# Substitutions in an antibody Fv against an archaeal ferredoxin subunit

The target is the non-heme iron oxygenase ferredoxin subunit from a Candidatus Bathyarchaeota archaeon.

Target sequence: MDAGVSLESGLIRVADTSEIAVGKTKKVTAGDIEVLVANVDGNFYALDSLCTHYGGDLSEGKLEGNILTCPIHGAKFDVTNGNVVSPPTEPLDRPEIENLPTYPLKIENHGIFIKIL

Starting Fv, numbered sequentially along each chain: VH: EVQLQESGPSLVKPSQTLSLTCSVTGDSISRGFLSWIRKFPGNKLEYMGYIGRKGRTYYHPSLKSRISITRDTSKNQYYLQLNSVTTEDTATYYCARGMLKYWGQGTSVTVSS VL: DIVLTQSPATLSVTPGDSVSLSCRASQSVANILHWYQQKSHESPRLLIKYASTLNSGIPSRFSGSGSGTDFTLSINSVETEDFGMYFCQQMYYSAQTFGGGTKLEIK

The predicted pose of the binder on its target:
């Protein structure tokens, strides 16, 4: 049995690594949810595609290094771990924000696999 | 694909409470945001409020004293409650998700004695 | 509340005409301005997000432009299925608001 090729239960193939260039993101569908996959210097990370502030679509945000900026009100997240780096800049009356949910990700034979918990 | 459907009474008397349900299929509501919007006669749209991932709510200030948005994740449903209605609350009510990308079909509510 | 003023209120055109619809905000909403179409007896449909980004599945004859306070929705060569109401919406502020709408109707 080839241990390097075994599929774990709950893994869903969502993309090929060639579909996501360094410094880019792609929104993909995994089961019933939309997930954002980011390529940071050749390392891939999977996060919820919705900003935890107002549900902004993070696939339309700007990725600079490992920092993703929500396009709605400018909240910033570290895509490598989902942590909030900077709160939203607007509107000031709704500053609450949470870390992004993240998903286990595995690369096999140029395939990107995500486990939905 | 995410689908939303509003349900509830089509006729409510003044001073009563309007209660509507938004049923969601194609996604779990535990991770999402949901908004309620209404369209008045004359085609004016009003954003009423939202409920977020942890059940936190925002209500439009003009409605804040009368509105409640809740959810039941086990039924995959959201609820709108609007107290003390008047004829000015006659509208088509929509639920919407994904920054208003996914909309329900709408449910028409008339407030009349 | 941010007031969004749409003009004209009604626009009568023949299929094949190209049109522009205006949305003007009472104060800046940056590019956090979206456009919706609503036909009779249907739910609103998202056309343009963030002032200029075409939503998935929307025909390329639709486009949006502007930022700050002045925004335009353009339809290049109107088709018969395009008649209906058009609304702009801002979500830059917590108190989200919609414009009063433009009715696009057949001449």
């Amino acid at each position: 049995m080839d241990a390097g090729v075994s599929l774990e239960s709950g893994l869903i193939r969502v993309a090929d690594t060639s579909e996501i260039a360094v410094g880019k993101t792609k929104k993909v569908t995994a089961g019933d949810i939309e997930v954002l996959v980011a390529n940071v210097d050749g390392n891939f990370y999977a996060l919820d595609s919705l900003c935890t502030h107002y549900g902004g679509d993070l696939s339309e945000g700007k990725l600079e290094g490992n920092i993703l900026t929500c396009p709605i009100h400018g909240a910033k997240f570290d895509v490598t771990n989902g942590n909030v780096v900077s709160p939203p800049t607007e509107p000031l009356d709704r500053p609450e924000i949470e870390n992004l949910p993240t998903y286990p990700l595995k690369i096999e034979n140029h395939g990107i696999f995500i486990k939905i918990l | 694909e995410v689908q939303l459907q509003e349900s509830g009474p089509s006729l409510v008397k003044p001073s009563q409470t309007l209660s509507l349900t938004c049923s969601v299929t194609g996604d779990s509501i535990s991770r999402g945001f949901l908004s309620w919007i209404r369209k008045f006669p004359g085609n004016k749209l009003e954003y009423m409020g939202y409920i977020g991932r942890k059940g936190r709510t925002y209500y439009h200030p003009s409605l804040k004293s009368r509105i409640s948005i809740t959810r039941d994740t086990s039924k995959n449903q959201y609820y709108l409650q609007l107290n003390s209605v008047t004829t000015e609350d006659t509208a088509t009510y929509y639920c919407a998700r994904g920054m208003l990308k996914y909309w329900g079909q709408g449910t028409s509510v008339t407030v009349s004695s | 509340d941010i007031v969004l003023t749409q003009s004209p209120a009604t626009l009568s055109v023949t299929p094949g005409d190209s049109v522009s619809l205006s949305c003007r905000a009472s104060q800046s909403v940056a590019n956090i301005l979206h456009w919706y179409q609503q036909k009779s007896h249907e739910s609103p449909r998202l056309l343009i997000k963030y002032a200029s980004t075409l939503n998935s599945g929307i025909p390329s004859r639709f486009s949006g432009s502007g930022s700050g306070t002045d925004f335009t929705l353009s339809i290049n060569s109107v088709e018969t299925e395009d008649f209906g109401m058009y609304f702009c919406q801002q979500m830059y502020y917590s108190a989200q608001t919609f414009g009063g709408g433009t009715k696009l109707e057949i001449k």

Every structure and binding effect here is computed, not measured.

## Heavy-chain tyrosine 58 to glutamine, light-chain tyrosine 92 to asparagine

Given these substitutions, the binder is predicted to bind worse than the starting design, our first incumbent. Heavy-chain Tyr58 in CDR-H2 only grazes target Arg94, while light-chain Tyr92 in CDR-L3 rests against target Glu90 and makes a backbone hydrogen bond to His73. Smaller amides may cover less surface, but the mutant has no reliable pose to confirm this.

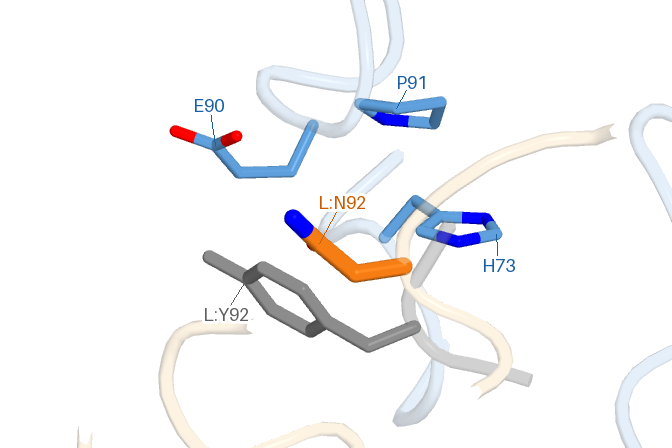
Light-chain tyrosine 92 (gray) to asparagine (orange), with target His73, Glu90 and Pro91 (blue). These views use one predicted model apiece and draw its polar contacts as dashes; the discussion ignores those that don't recur across predictions.

## Heavy-chain tyrosine 50 to tryptophan, heavy-chain arginine 53 to glutamate

This pair produces weaker predicted binding. In CDR-H2, Tyr50 lies against target Tyr54, and Arg53 forms a salt bridge with target Asp48, hydrogen-bonds to the Leu50 backbone and touches Thr52. Glutamate could repel Asp48, and tryptophan may be too bulky, though the mutant's placement is uncertain.

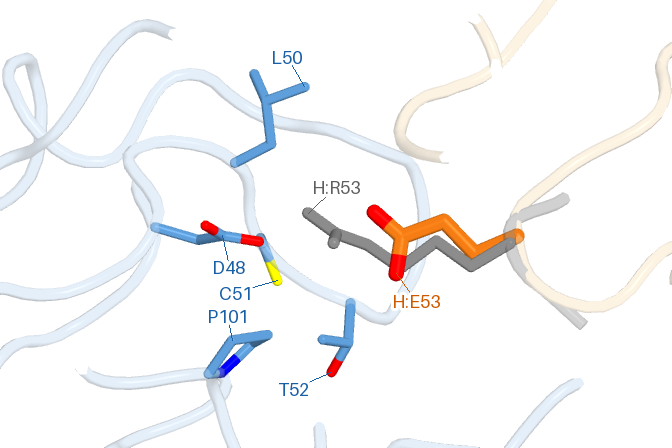
Heavy-chain arginine 53 to glutamate, with target Asp48, Leu50 and Thr52.

## Heavy-chain aspartate 27 to asparagine, light-chain tyrosine 50 to aspartate

These substitutions are expected to make the binder bind worse. Heavy-chain Asp27 in CDR-H1 merely brushes target Asp32 and Ile33, whereas light-chain Tyr50 in CDR-L2 covers target Glu60, Pro71 and Ile72. No dependable pose emerges, but replacing that ring with an acid beside Glu60 is a plausible cost.

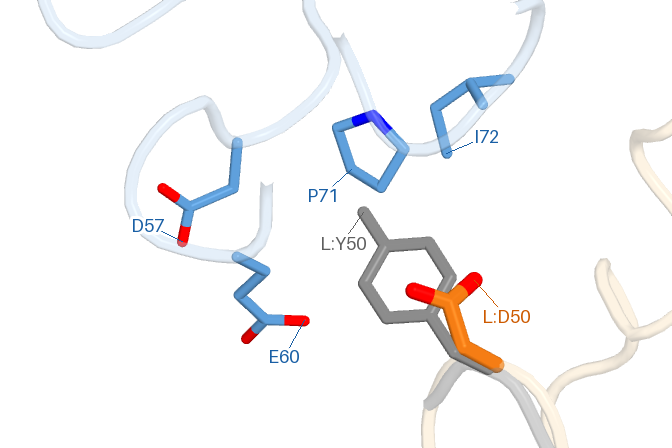
Light-chain tyrosine 50 to aspartate, laid onto the earlier design's pose, with target Glu60, Pro71 and Ile72.

## Heavy-chain glycine 26 to lysine, light-chain tyrosine 92 to asparagine

This mutant's predicted affinity is lower than the incumbent's, and its binding mode is unresolved. Heavy-chain Gly26 in CDR-H1 hardly reaches target Asp32. Light-chain Asn92 now appears in two weaker mutants, which suggests that the tyrosine beside target Glu90 matters, although neither isolates it.

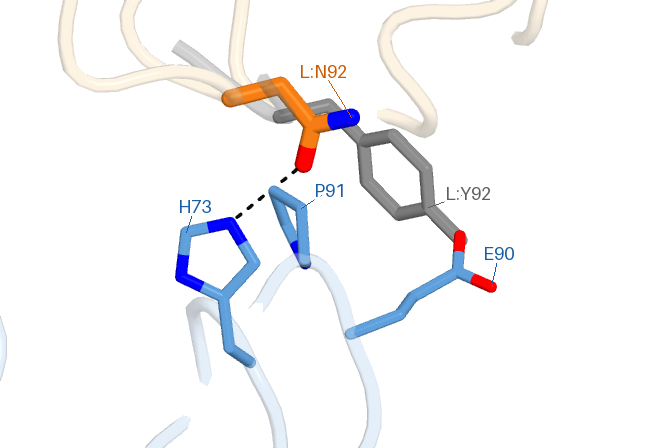
Light-chain tyrosine 92 to asparagine, with target His73, Glu90 and Pro91.

## Heavy-chain arginine 53 to lysine, light-chain tyrosine 92 to phenylalanine

In silico, this mutant's affinity declines. Lysine keeps the charge facing target Asp48 but lacks arginine's broad hydrogen-bonding group, and phenylalanine keeps the ring near target Glu90 but drops the hydroxyl. Without a trustworthy pose, it is unclear which conservative change matters.

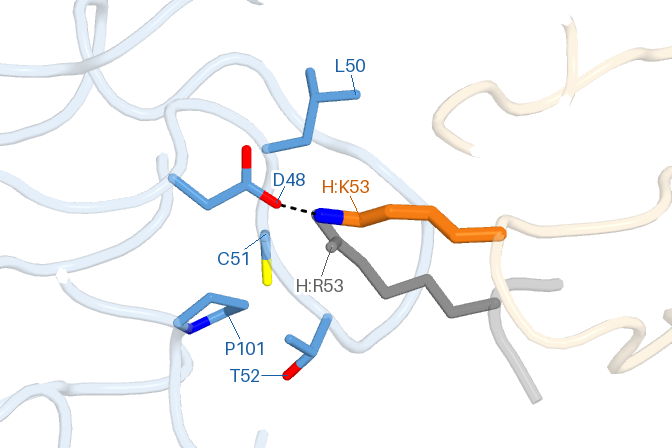
Heavy-chain arginine 53 to lysine, with target Asp48, Leu50 and Thr52.

## Heavy-chain phenylalanine 33 to isoleucine, light-chain lysine 49 to arginine

With these substitutions, the binder is expected to bind worse. Heavy-chain Phe33 in CDR-H1 spans the target loop from Thr52 to Gly55, and light-chain Lys49, a framework residue, pairs with target Glu60. Branched isoleucine probably cannot cover that loop as a flat ring does, but the mutant cannot be placed with confidence.

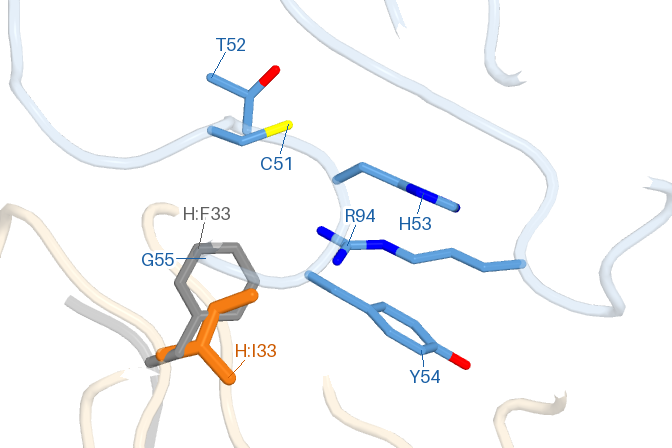
Heavy-chain phenylalanine 33 to isoleucine, with target Thr52, His53, Tyr54 and Gly55.

## Heavy-chain tyrosine 50 to lysine, light-chain serine 94 to glutamate

What this pair produces is weaker computed binding. Both original residues engage target Tyr54, heavy-chain Tyr50 by packing and light-chain Ser94, in CDR-L3, by a hydrogen bond. Long charged replacements may fit poorly around that ring, though no firm pose is available to check.

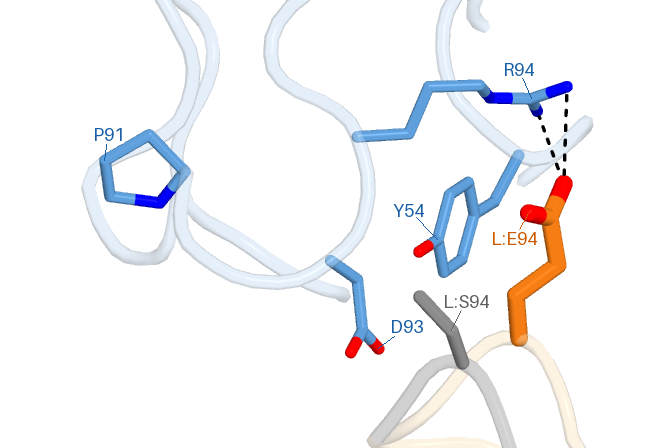
Light-chain serine 94 to glutamate, with target Tyr54, Asp93 and Arg94.

## Light-chain serine 94 to phenylalanine, light-chain glutamine 96 to aspartate

These CDR-L3 substitutions are predicted to make the binder bind better. Position 94 gives up its hydrogen bond to target Tyr54, and Phe94 instead leans on target Arg94 and makes a backbone hydrogen bond to Asp93. Gln96 has no lasting contact, but Asp96 touches target Tyr54 and hydrogen-bonds to it.

The pair appears to divide the work: aspartate takes over the polar contact, while the ring adds surface against an arginine. Light-chain Tyr92 also gains a backbone hydrogen bond to target Arg94, and heavy-chain Arg31 reaches target Leu50. This mutant becomes the incumbent.

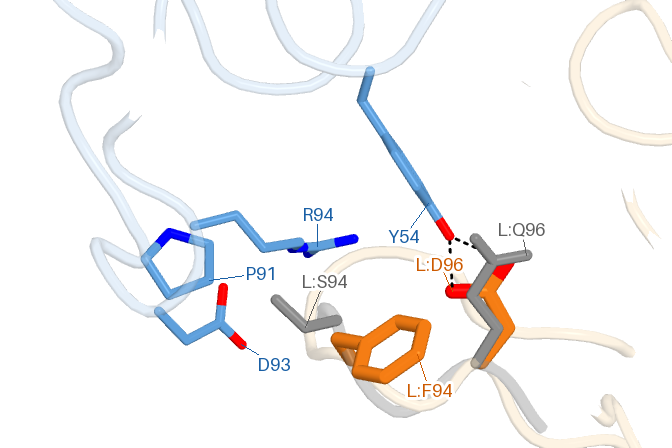
Light-chain serine 94 to phenylalanine and glutamine 96 to aspartate, with target Tyr54, Asp93 and Arg94.

## Light-chain tyrosine 93 to leucine

The mutant's modelled affinity is lower than the incumbent's. Tyr93 in CDR-L3 sits against target Pro91, and leucine keeps that contact while also reaching target Asp93. Elsewhere, light-chain Tyr50 loses a hydrogen bond to target Glu60, light-chain Met91 leaves Ile72, and heavy-chain Arg31 loses its bond to the Glu34 backbone. The local contacts do not explain the decline, so the tyrosine may help position the wider interface.

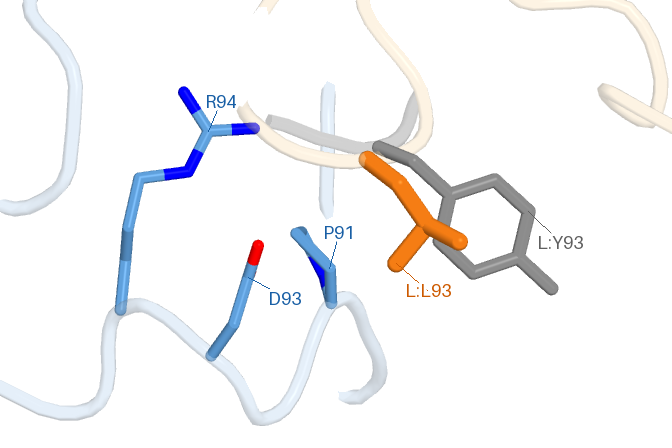
Light-chain tyrosine 93 to leucine, with target Pro91, Asp93 and Arg94.

## Heavy-chain tyrosine 50 to arginine, heavy-chain arginine 56 to isoleucine

In silico, affinity falls relative to the incumbent. Arg50 still meets target Tyr54 and adds a hydrogen bond to the His53 backbone. In the same CDR, however, Ile56 makes no steady contact where arginine forms a salt bridge with target Glu96. Heavy-chain Arg31 also loses polar contacts with target Glu34, Asp48 and Ser49. These losses seem to outweigh the new bond.

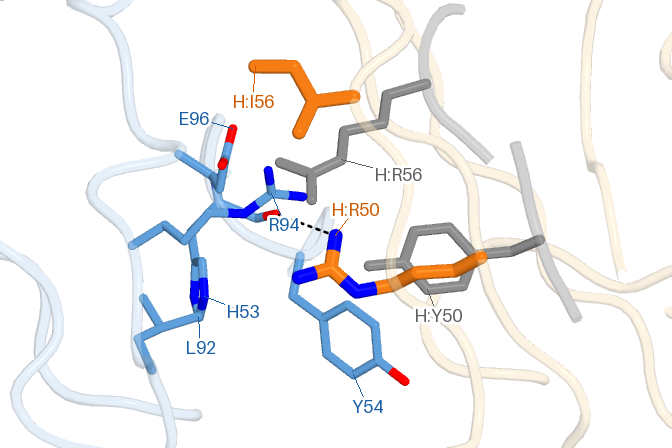
Heavy-chain tyrosine 50 to arginine and arginine 56 to isoleucine, with target His53, Tyr54 and Glu96.

## Light-chain lysine 49 to arginine, light-chain aspartate 96 to leucine

Given this pair, the binder is predicted to bind worse. Arg49 preserves the salt bridge to target Glu60, though not lysine's packing. Leu96 cannot hydrogen-bond to target Tyr54 and loses touch with it, while light-chain Tyr92 and Phe94 lose their backbone bonds to the target. Removing the aspartate is the likelier cause, but Arg49 also appears in an earlier weaker mutant.

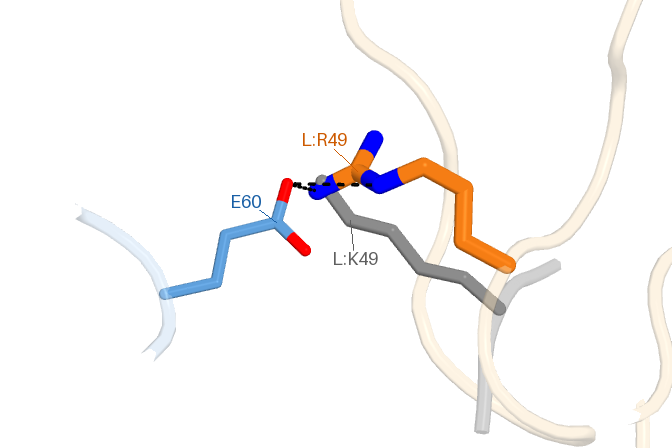
Light-chain lysine 49 to arginine, with target Glu60.

## Heavy-chain arginine 31 to isoleucine, heavy-chain arginine 56 to serine

These substitutions produce far weaker predicted binding. Arg31 in CDR-H1 forms a salt bridge with target Asp48, hydrogen-bonds to Ser49 and the Glu34 backbone, and lies against Leu50. Arg56 pairs with target Glu96. The mutant has no credible pose, probably because neither replacement offers the charge or reach these acidic patches favor.

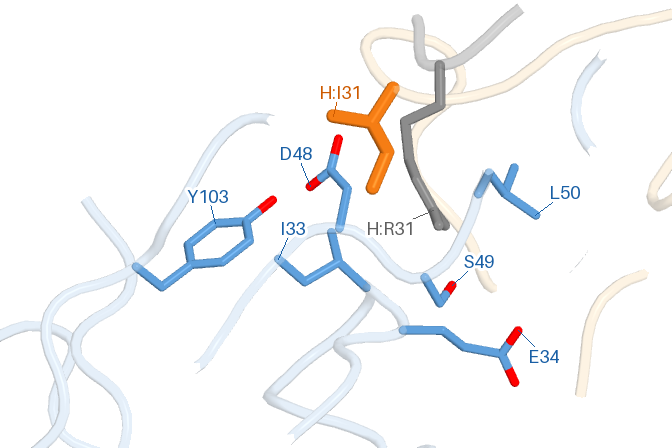
Heavy-chain arginine 31 to isoleucine, with target Glu34, Asp48, Ser49 and Leu50.

## Heavy-chain aspartate 27 to leucine, light-chain methionine 91 to phenylalanine

This pair is predicted to make the binder bind far better. Where heavy-chain Asp27 only skims the target, leucine settles against the strand residues Ile33 and Glu34, plausibly adding nonpolar contact while removing a charge from an acidic neighborhood. Heavy-chain Ser28 gains a backbone-to-backbone hydrogen bond with target Asp32, and heavy-chain Arg31 trades its Glu34, Ser49 and Leu50 contacts for Pro101.

In CDR-L3, Phe91 keeps methionine's contact with target Ile72 but loses the Tyr54 contact and the backbone bond to His73. The visible gains center on CDR-H1, yet neither substitution is tested alone. Both enter the new incumbent.

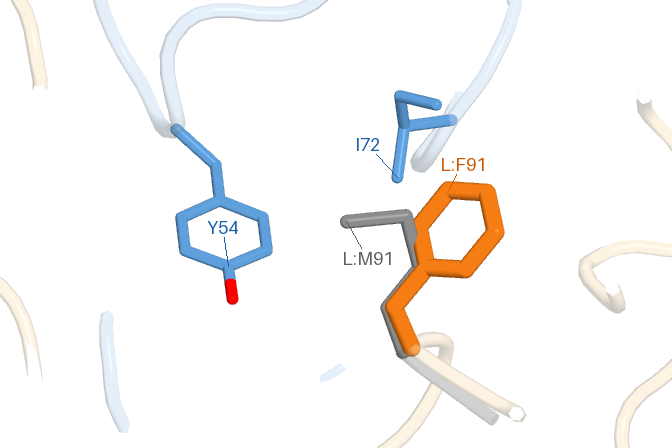
Light-chain methionine 91 to phenylalanine, with target Tyr54 and Ile72.

## Light-chain phenylalanine 94 to aspartate

This mutant's computed affinity is lower than the incumbent's. Aspartate still touches target Arg94 and hydrogen-bonds to its backbone, but it also sits close to the like charge of target Asp93. Heavy-chain Tyr58 loses its hydrogen bond to target Glu96. Repulsion and the missing ring probably both contribute.

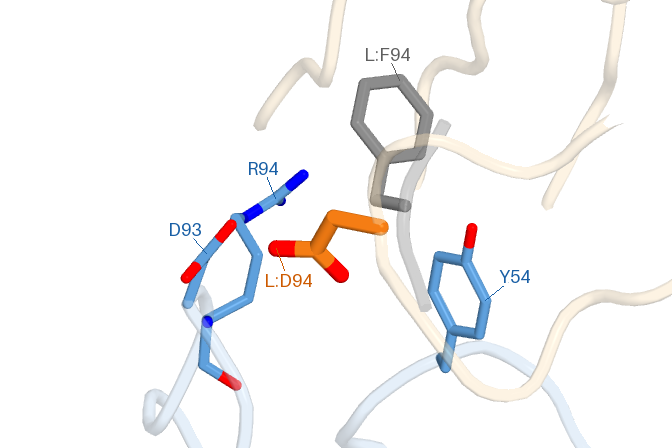
Light-chain phenylalanine 94 to aspartate, with target Tyr54, Asp93 and Arg94.

## Heavy-chain serine 28 to asparagine, light-chain phenylalanine 94 to leucine

In silico, affinity drops below the incumbent's. Heavy-chain Asn28 keeps serine's contacts with target Asp32, including the backbone bond. Light-chain Leu94 touches target Tyr54 as well as Arg94, but heavy-chain Tyr58 again loses its bond to target Glu96. Leucine is uncharged, so this hints that the ring itself matters, although Asn28 may share the responsibility.

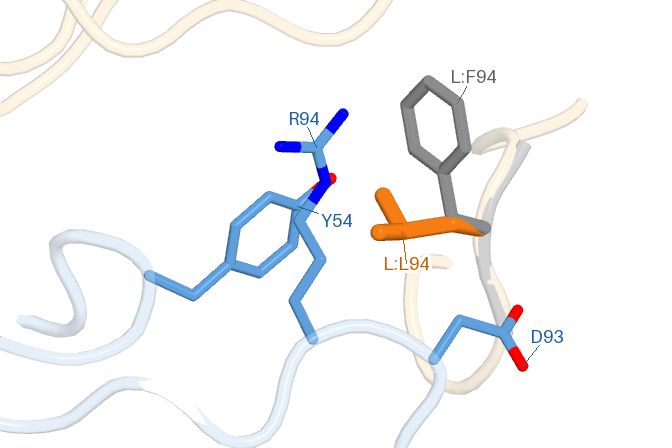
Light-chain phenylalanine 94 to leucine, with target Tyr54, Asp93 and Arg94.

## Heavy-chain serine 30 to threonine, heavy-chain arginine 56 to lysine

With these substitutions, the binder is expected to bind about as well as the incumbent, which stays. Neither serine nor threonine at position 30 in CDR-H1 holds a target contact. Lys56 forms a salt bridge with target Glu96, which the incumbent's arginine only packs against, while heavy-chain Arg97 loses one with target Glu34. Either basic residue seems acceptable at position 56.

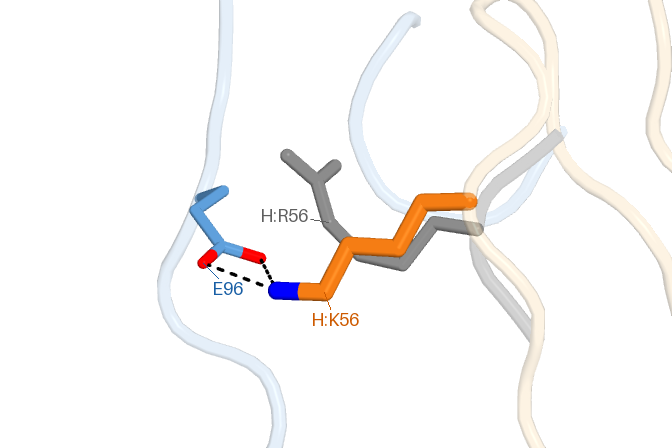
Heavy-chain arginine 56 to lysine, with target Glu96.

## Heavy-chain glycine 55 to aspartate

What this substitution produces is tighter predicted binding. Neither residue at this CDR-H2 position contacts the target steadily, so direct contacts cannot explain the gain. Target Glu98 switches its salt bridge from heavy-chain Lys54 to Arg56, and heavy-chain Arg31 adds packing against target Asp48. Aspartate may steady the loop or reorient its basic neighbors. The mutant becomes the incumbent.

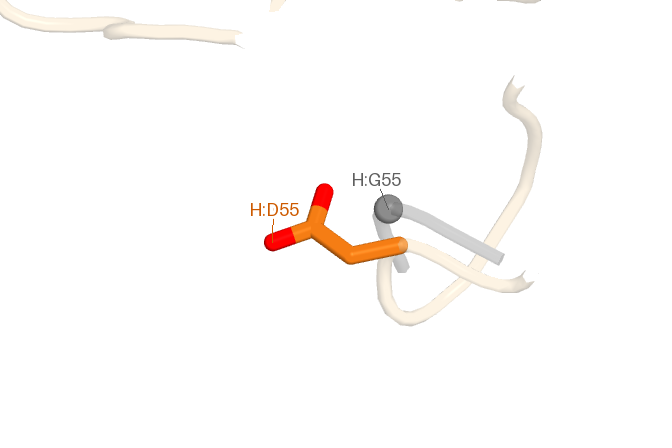
Heavy-chain glycine 55 to aspartate, with no target residue close enough to be drawn.

## Heavy-chain leucine 27 to aspartate, heavy-chain arginine 53 to tyrosine

These substitutions are predicted to make the binder bind far worse. Asp27 abandons target Ile33 and Glu34 and only grazes Asp32. Tyr53 lies against target Thr52, Glu98 and Pro101 but cannot replace the salt bridge to Asp48. Light-chain Phe91 gains contacts with target Tyr54 and His73, apparently too little to compensate. Either substitution, or both, could drive the loss.

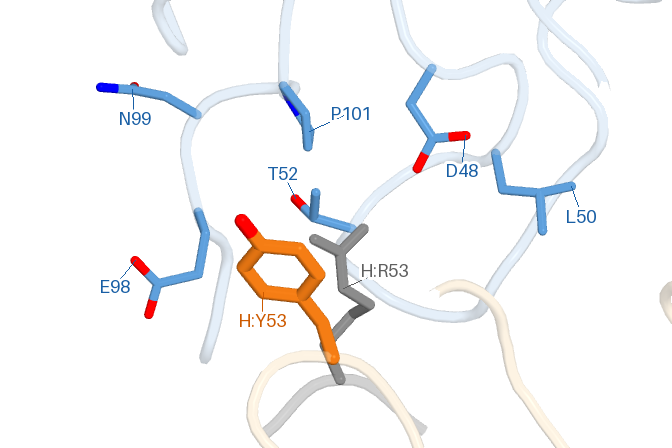
Heavy-chain arginine 53 to tyrosine, with target Asp48, Thr52, Glu98 and Pro101.

## The resulting design

The best design carries heavy-chain Leu27 and Asp55 with light-chain Phe91, Phe94 and Asp96. Its interface is modelled with confidence, and it is predicted to bind far better than the starting Fv.

Final sequence: VH: EVQLQESGPSLVKPSQTLSLTCSVTGLSISRGFLSWIRKFPGNKLEYMGYIGRKDRTYYHPSLKSRISITRDTSKNQYYLQLNSVTTEDTATYYCARGMLKYWGQGTSVTVSS VL: DIVLTQSPATLSVTPGDSVSLSCRASQSVANILHWYQQKSHESPRLLIKYASTLNSGIPSRFSGSGSGTDFTLSINSVETEDFGMYFCQQFYYFADTFGGGTKLEIK

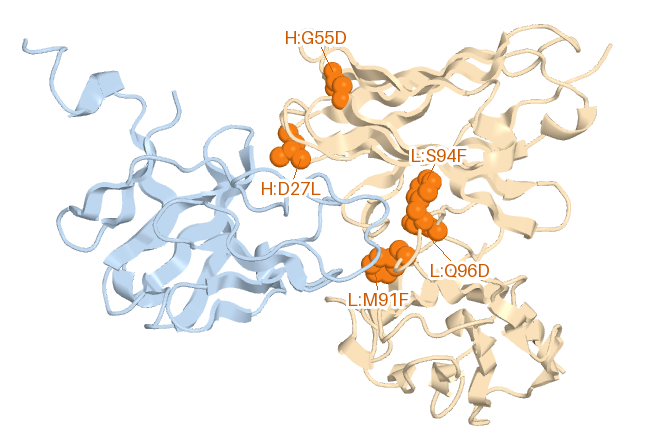
The final complex, with the target pale blue, the binder pale orange and the side chains that differ from the start as orange spheres.

## What this target wants from a binder

The predictions favor basic residues facing the target's acids: heavy-chain Arg31 and Arg53 at Asp48, arginine or lysine at heavy-chain position 56 near Glu96 and Glu98, and light-chain Lys49 at Glu60.

On the target's loops, they favor aromatic rings. Heavy-chain Phe33 and Tyr50 meet the Tyr54 loop, light-chain Tyr50 and Phe91 meet Ile72, and light-chain Tyr92, Tyr93 and Phe94 follow the stretch from Glu90 to Arg94. Target Tyr54 also appears to want a hydrogen-bond partner, supplied by light-chain Asp96, while target Ile33 suits a nonpolar neighbor such as heavy-chain Leu27. Away from direct contact, aspartate is favored over glycine at heavy-chain position 55.

The predictions argue against placing acids beside target acids, as at light-chain position 94, removing the heavy-chain positive charges, or trading interface rings for smaller side chains. Most of these preferences come from paired substitutions, so the clearest evidence concerns those tested alone, at light-chain positions 93 and 94 and heavy-chain position 55.